Designing a minibinder against a PRC-barrel domain protein

The target was a PRC-barrel domain-containing protein from Methanomassiliicoccales.

Target sequence: MTEDFYGKGSIPLSMQGLEELVGLELISSDARAIGTVEGVSIDVSEWYVRAIRVGLRRGTEKLIGRQTRFFMLDKVLINTVNLGRVSDAVMMKQPLAALKEQVMPEDERMMPAGAFIGMRVMCDDAVLLGHVDNILIDTSDGWRIPFIQVKLSREAKGLWEKGSDKAAPPLVNVTTGSIRAVGDMVILSLTVNQVREGSEREISDALNTGGAEGRSVH

Starting binder: DLERALFDYVERLLDDFGFSPEIKRIGKNLLRRILEENGNISDEDEYYDIFWEWLREFRREIRRLRR

A model of the two together, with the target as the first chain:
């Protein structure tokens, strides 16, 4: 039913929403299980997933010089540059024995995705567009984040519908190239009308260029 | 106790991933159901078995909800 797709916005076929990564297994190049994806850390100035947070399979923590902690899974950050193909699993480019060298410390260029989701998004014309609902990740292209998804505020929906004959979608894709700053909130370089026009152009382009091969949600 | 510790761990995972309150509620309810079916956690193997079962079921549920 079309209502089952409601509320998610359009997700291009080549991209994954953040929720599609939870619980994926991380597998070494020699086909050994390392752990599972338990988090995502993003760089909000360069707009890519800088690291995935992996809960290590029990016993694996010894490979990185850590003691097995009682009743706790160790978590490590794995740099996405060290990751290969993503499908039903995340593949590490190196064998299990090299795990220690693939782990990176937390640094100032990282924001946990959970800290970003829910941030208020303000347009250049001082209109509250809404709140960050999701990020769209291209794991086949450097784990870049070309879009965020914003759940529109009531005010933004009203202004949107004044500029269009169509009802405002509940979620809208916003190019990360239009993000001027991220702090206590997300500041866009676009007005509400410019966001609407960009969204309408994106939908029109998808219909003209390939018959909507991307996932379409309304 | 160990059940409480597992709930705390799962709650942090849900928060760190940025799930909505609705999805977090679904995840926590799923864990409670699994714990009710398995009884008290008495050792490390049970702790991890329950966590992994929860993670598999949660991922399945998220994919079923489809976006």
């Amino acid at each position: 039913m079309t209502e089952d797709f409601y509320g998610k916005g359009s997700i291009p076929l080549s991209m994954q929403g953040l929720e599609e990564l939870v619980g994926l297994e991380l597998i070494s190049s020699d086909a050994r299980a390392i752990g599972t994806v338990e988090g995502v850390s993003i760089d909000v100035s360069e707009w890519y997933v800088r690291a995935i947070r992996v809960g290590l399979r029990r016993g694996t923590e010894k490979l990185i010089g850590r003691q097995t902690r009682f009743f706790m899974l160790d978590k490590v950050l794995i740099n996405t540059v060290n990751l290969g193909r993503v499908s039903d699993a995340v593949m590490m480019k190196q064998p299990l024995a090299a795990l220690k060298e693939q782990v990176m410390p937390e640094d100032e260029r990282m924001m946990p995705a959970g800290a970003f989701i829910g941030m208020r998004v303000m347009c250049d014309d001082a209109v509250l567009l809404g709140h960050v609902d999701n990020i769209l990740i291209d794991t086949s292209d450097g784990w870049r984040i070309p879009f965020i998804q914003v759940k529109l505020s009531r005010e933004a929906k009203g202004l949107w519908e004044k500029g269009s004959d169509k009802a405002a979608p509940p979620l809208v894709n916003v190019t990360t190239g239009s993000i001027r700053a991220v702090g206590d909130m997300v500041i866009l370089s676009l007005t509400v009308n410019q966001v609407r026009e960009g969204s309408e152009r994106e939908i029109s382009d998808a219909l003209n260029t390939g018959g909507a091969e991307g996932r379409s949600v309304h | 106790d160990l059940e409480r510790a597992l709930f705390d761990y799962v709650e942090r995972l849900l928060d760190d991933f940025g799930f909505s309150p609705e999805i977090k509620r679904i995840g926590k309810n799923l864990l409670r159901r699994i714990l009710e079916e398995n009884g008290n956690i008495s050792d490390e193997d049970e702790y991890y078995d329950i966590f992994w079962e929860w993670l598999r079921e949660f991922r399945r549920e998220i994919r079923r909800l489809r976006r």

All structures here were modeled, so every effect on binding is a prediction rather than a measurement.

1. The mutant combining D45T, L55Q and I62K scored far below the starting binder and could not be placed reliably on the target. Binder Asp45 had formed a salt bridge with target Arg58, Leu55 had rested against target Gly23 and Thr36, and Ile62 against target Glu19. Losing a charge pair while making hydrophobic contacts polar may explain the drop, though no swap was isolated. The starting binder remained the working design.

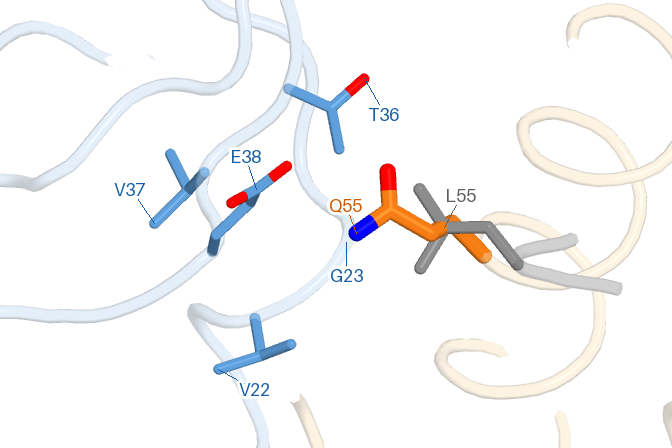
L55Q near target Val22, Gly23, Thr36 and Glu38, with the old side chain gray, the new one orange and target residues blue. In every panel, a dashed line is a polar contact in that particular model; the text counts only contacts that most of the models share.

2. With D15Q and E44Y, predicted affinity was lower. Binder position 15 only grazed target Gly114 either way. Tyr44 kept the glutamate's contacts with target Arg58, Phe70 and Phe71 and added backbone hydrogen bonds, while binder Phe17 lost target Val40. Removing a negative charge beside target Arg58 may have outweighed the gains. Neither swap was kept.

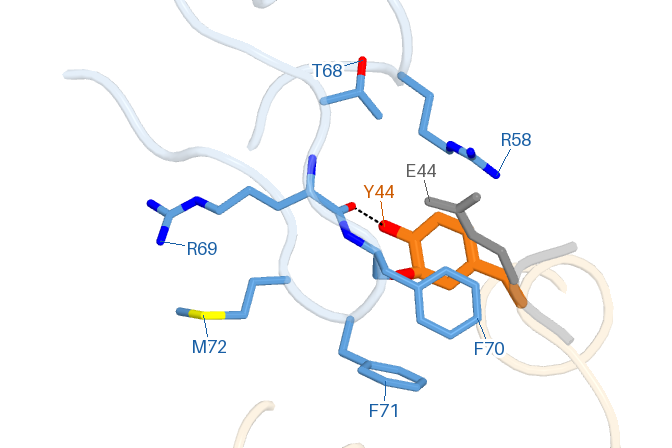
E44Y beside target Arg58, Arg69, Phe70 and Phe71.

3. N40D with R63I came out ahead in the prediction and became the working design. Binder loop position 40 had no lasting target contact before or after. Arg63 had none either, but Ile63 settled against target Glu20, whose side-chain carbons offer some nonpolar surface. That contact is a plausible source of the gain, although N40D may have contributed.

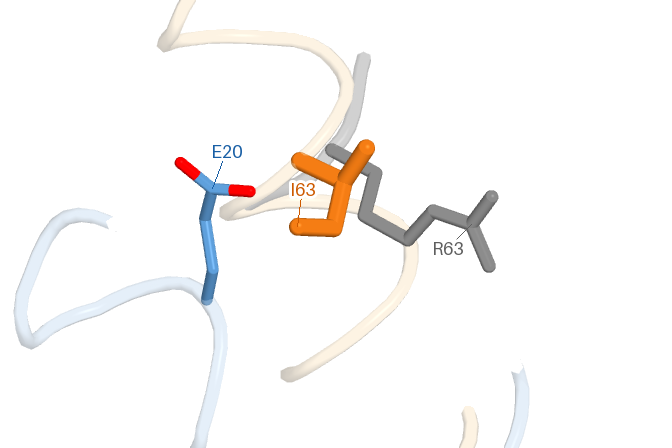
R63I next to target Glu20.

4. L13H and I62D were together predicted to weaken binding greatly, and were dropped. Binder Leu13 had lain against target Glu38, and Ile62 against target Glu19, but the mutant had no dependable placement. Histidine made a hydrophobic contact polar, and aspartate would bring negative charge near a glutamate. Either could have been responsible.

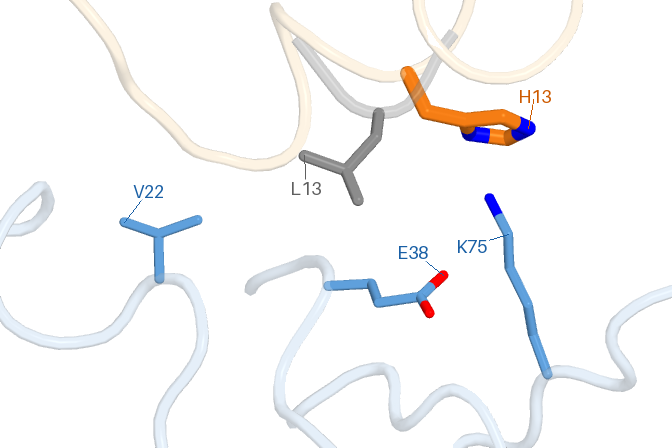
L13H near target Val22, Glu38 and Lys75, with the mutant overlaid on the earlier design's pose.

5. The pair D43E and E44Y scored far below the working design, which stayed as it was. Binder loop residue Asp43 had only brushed target Phe71, whereas Glu44 had met target Arg58, Phe70 and Phe71. The new complex was too uncertain to interpret. Tyr44 had now appeared in two unfavorable mutants, suggesting a preference for glutamate, though it was never tested alone.

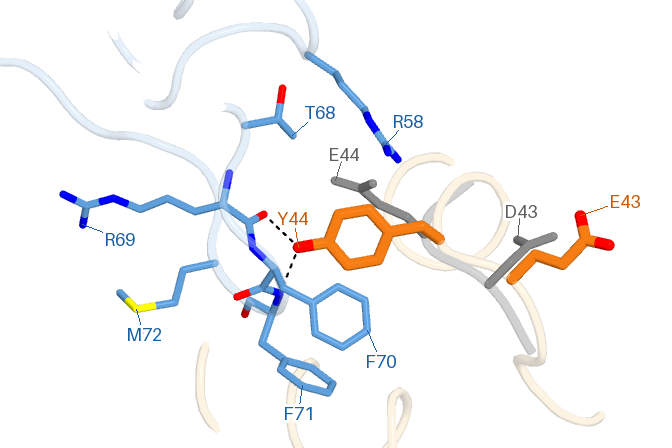
E44Y and D43E near target Arg58, Phe70 and Phe71.

6. I41A was predicted to stabilize the complex and was carried forward. Neither side chain at this binder loop position made steady contact with the target, and some contacts elsewhere disappeared, including binder Phe17 with target Val37. The contacts do not explain the gain; an effect on the binder's own loop is possible.

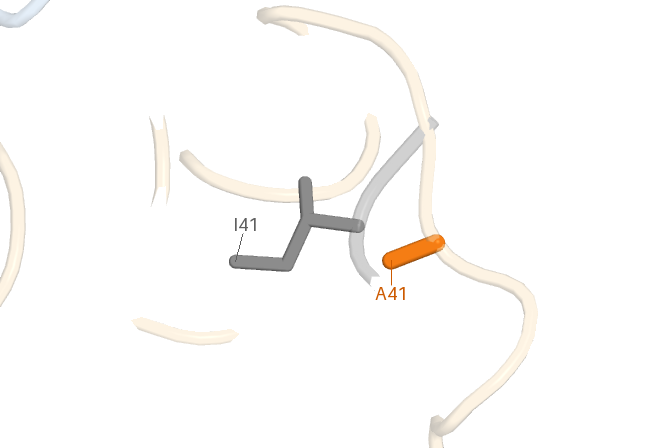
I41A, with no target residue near enough to draw.

7. Predicted affinity was much lower with F17I, F58R and R67Y, so none was retained. Binder Phe17, in the first helix, had covered target Leu18, Leu21, Val22 and the Glu38 to Val40 strand. Ile17 kept only Val22 of these, adding a backbone hydrogen bond to target Gly114. Binder position 58 stayed marginal to target Val22, while Tyr67 replaced a like-charge approach to target Lys8 with hydrogen bonds to target Glu19 and Glu20. Loss of the broad aromatic contact seems the likeliest cause.

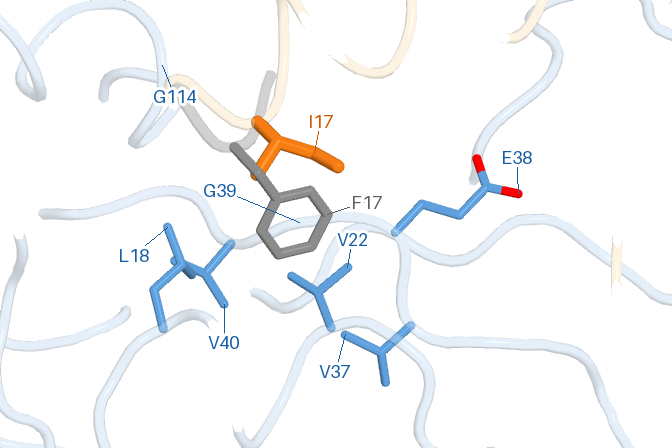
F17I among target Leu18, Val22, Glu38, Gly39, Val40 and Gly114.

8. L6K with L13R was predicted to destabilize the complex severely and was discarded. The binder's leucines had touched target Phe71 and Glu38, respectively, and no trustworthy arrangement emerged without them. Arginine might seem a natural partner for target Glu38, but long, charged side chains probably suited this largely hydrophobic face of the first helix poorly.

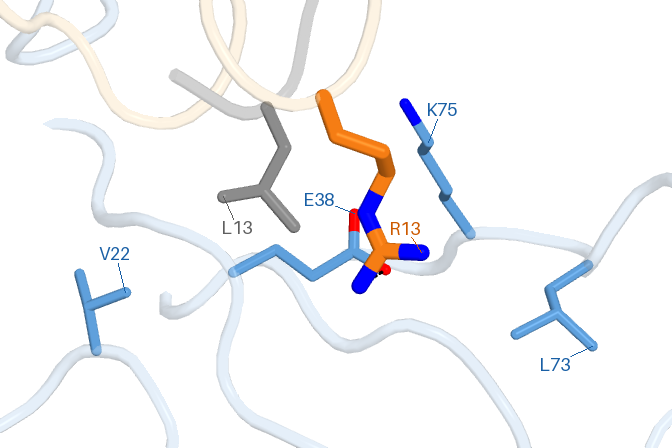
L13R near target Val22, Glu38, Leu73 and Lys75.

9. L55F, on its own, fell far behind in the prediction. The ring kept leucine's contacts with target Gly23 and Thr36 and also reached target Val22 and Glu38. However, binder Phe17 lost target Val40, and binder Phe51 lost target Glu38. The extra bulk probably kept its neighbors from seating properly, so touching more of the target did not help. Leu55 stayed.

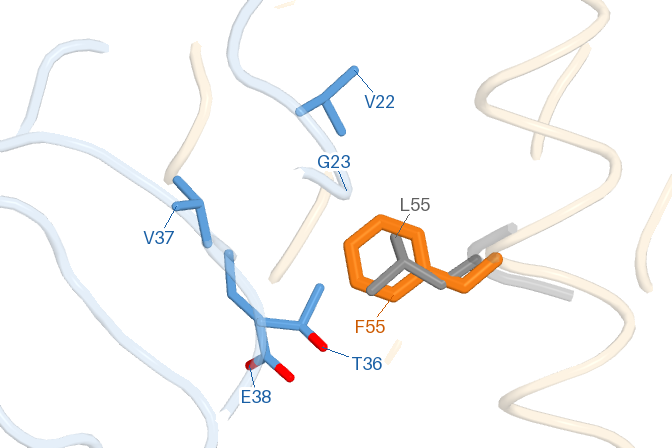
L55F against target Val22, Gly23, Thr36 and Glu38.

10. L2I left predicted affinity essentially unchanged and was not adopted. At the start of the binder's first helix, both isomers leaned on target Phe70 and Phe71. Those rings apparently accepted either branching pattern.

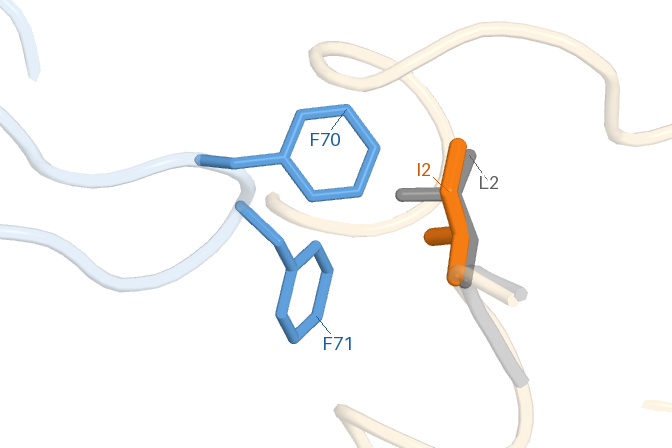
L2I beside target Phe70 and Phe71.

11. R66K scored about level with the working design. Near the end of the binder's third helix, lysine stayed against target Glu19 but lacked arginine's salt bridge to it. That charge pair evidently added little, perhaps because water competes for exposed charges. Arg66 remained in place.

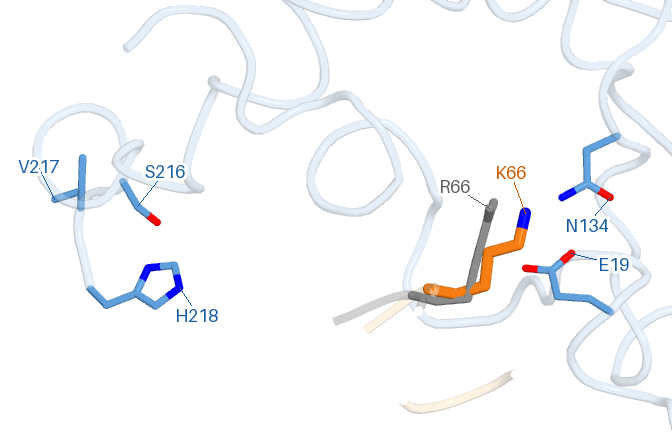
R66K near target Glu19 and Asn134.

12. R12E, L13V and W52L together were predicted to strengthen binding, and all entered the working design. Binder Arg12 had lacked a steady partner, whereas Glu12 formed a salt bridge with target Lys75. Val13 preserved the hydrophobic contact with target Glu38, and Leu52 only skimmed target Thr36, where tryptophan had rested. The charge reversal is an appealing explanation, but the smaller side chains may also have eased the fit.

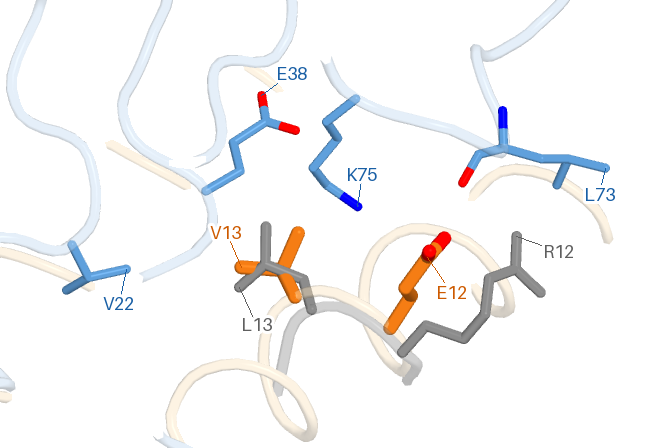
L13V and R12E near target Val22, Glu38, Leu73 and Lys75.

13. Y9H made no appreciable difference to the prediction, and Tyr9 was retained. In the binder's first helix, histidine reproduced tyrosine's hydrogen bond to target Glu38 and its contacts with target Met72 and Lys75, though it missed target Phe71. A smaller ring able to donate a hydrogen bond seemed sufficient.

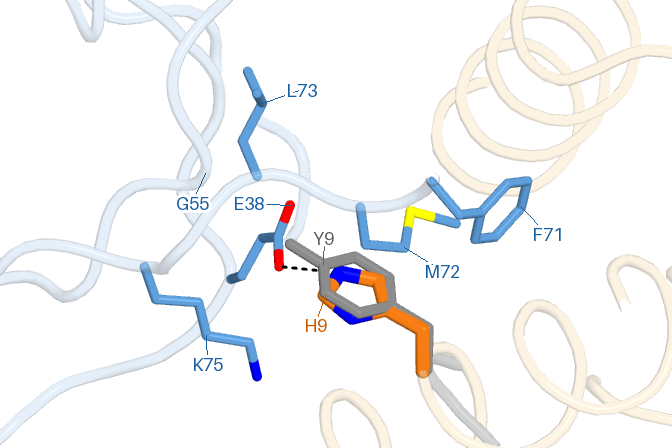
Y9H among target Glu38, Phe71, Met72 and Lys75.

14. With R67V, predicted affinity stayed about the same. The binder's terminal arginine had been at the fringe of target Lys8, and valine found no steady partner. This position appeared to matter little, and the swap was set aside.

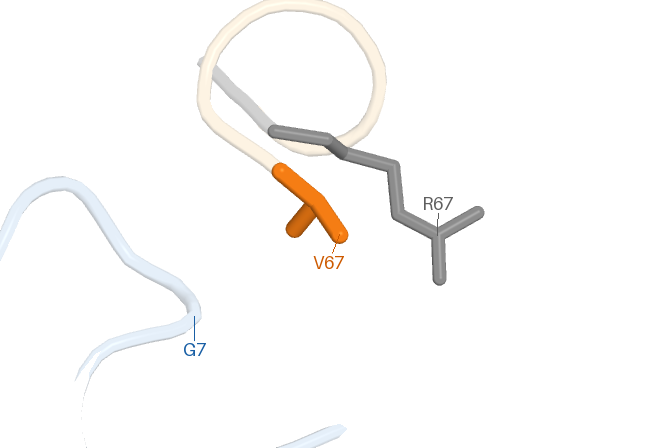
R67V near target Gly7.

15. The mutant carrying I62A and R66K scored above the working design and replaced it. Binder Ala62 largely withdrew from target Glu19. Lys66 still touched that residue but traded the salt bridge to it for one with target Asp133, also hydrogen bonding to the Asp133 backbone. Binder Phe58 and Arg59 gained contact with target Val22. Since R66K alone had been neutral in an earlier background, the smaller residue at 62 may have let the third helix settle differently.

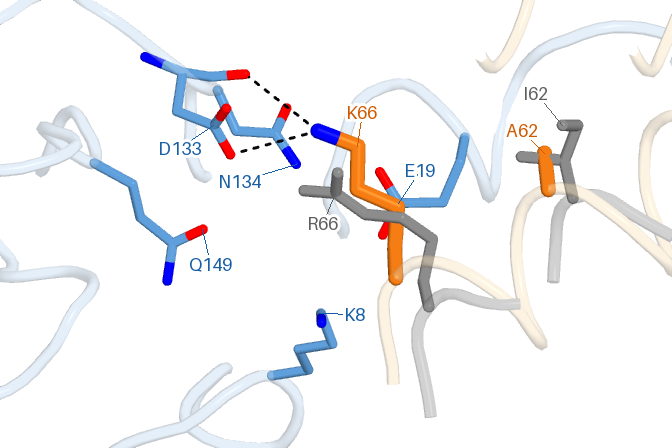
R66K and I62A near target Lys8, Glu19, Asp133 and Asn134.

16. D15S with F19K came out far behind in the prediction and was rejected. Binder position 15 remained peripheral to target Gly114. Phe19, in the loop after the first helix, had covered target Glu19 and Val22, but lysine left both and merely grazed target Ile117. Binder Asp16 also lost its salt bridge to target Lys75, and Phe17 slipped off target Glu38 and Gly39. Removing the ring probably unsettled this whole region.

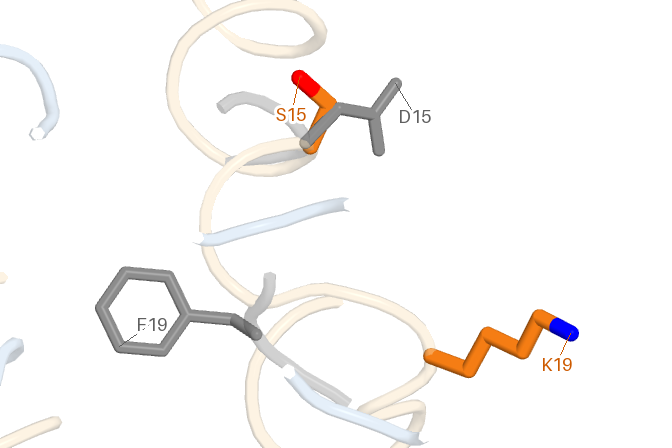
F19K and D15S, with the old binder overlaid on the new pose and no target residue near enough to draw.

17. L6A, F17Y and Y48L were jointly predicted to weaken binding sharply, leaving the working design unchanged. Binder Ala6 still touched target Phe71, and position 48 moved from target Arg58 to Leu73. Tyr17 hydrogen bonded to the backbone of target Gly39 but lost target Val40, while binder Phe19 and Phe58 both lost target Val22. The hydroxyl may have disturbed this hydrophobic cluster, though the other swaps could share the blame.

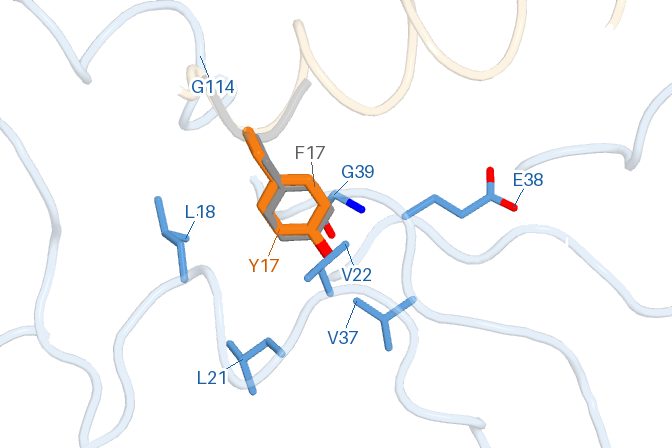
F17Y among target Leu18, Leu21, Val22, Glu38 and Gly39.

18. Y9H, tested on the newer working design, again scored on a par with it and was not kept. Binder His9 held the hydrogen bond to target Glu38 and the contact with target Phe71, exchanging target Lys75 for Met72. The shared hydrogen bond may explain why the rings were interchangeable.

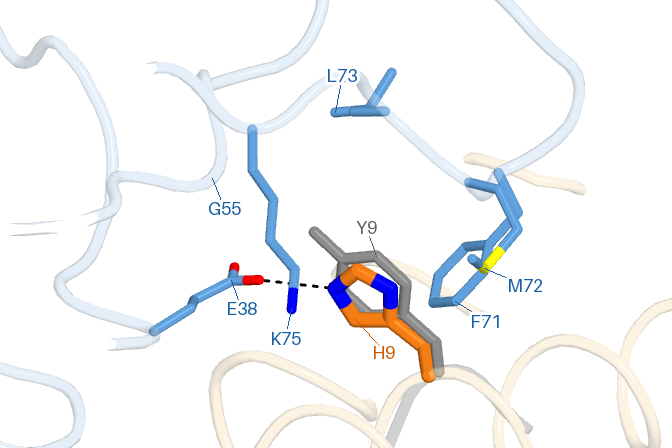
Y9H beside target Glu38, Phe71, Met72 and Lys75.

The best design overall was mutant 15, carrying R12E, L13V, N40D, I41A, W52L, I62A, R63I and R66K. It scored far above the starting binder, and its interface was modeled with confidence.

Final binder: DLERALFDYVEEVLDDFGFSPEIKRIGKNLLRRILEENGDASDEDEYYDIFLEWLREFRREAIRLKR

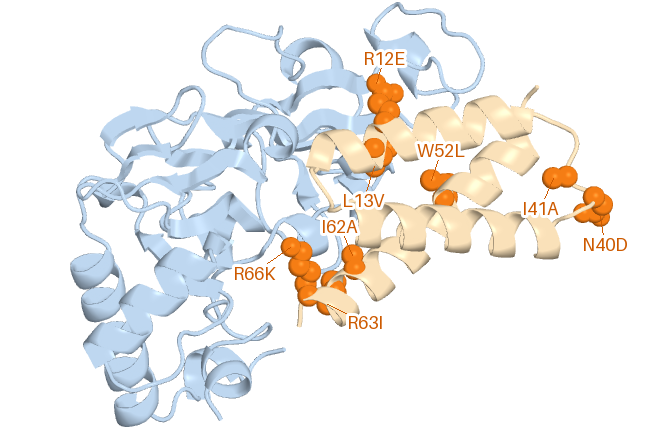
The whole final complex, with the target pale blue, the binder pale orange and side chains that differ from the start as orange spheres.

For this target, the predictions favored a hydrophobic center: binder Phe17 across target Leu18, Val22 and Glu38 to Val40, with binder Phe19 and Phe58 also meeting Val22. They favored leucine at binder position 55 against target Gly23 and Thr36, a modest aliphatic residue at 13, and a hydrogen-bonding ring at 9 facing target Glu38. Binder positions 2, 6 and 51 supplied nonpolar cover for target Phe70 and Phe71.

Around that center, the favored design matched charges, with binder Glu12 and Asp16 facing target Lys75, binder Glu44 and Asp45 facing target Arg58, and binder Lys66 reaching target Asp133. It also placed a small residue at binder position 62 and isoleucine at 63, beside target Glu19 and Glu20.

The predictions argued most directly against extra bulk at binder position 55. They also disfavored replacing Phe17, Phe19 or Glu44 and putting polar or charged side chains at 6, 13, 55 or 62, although those lessons came from combined swaps and are less certain.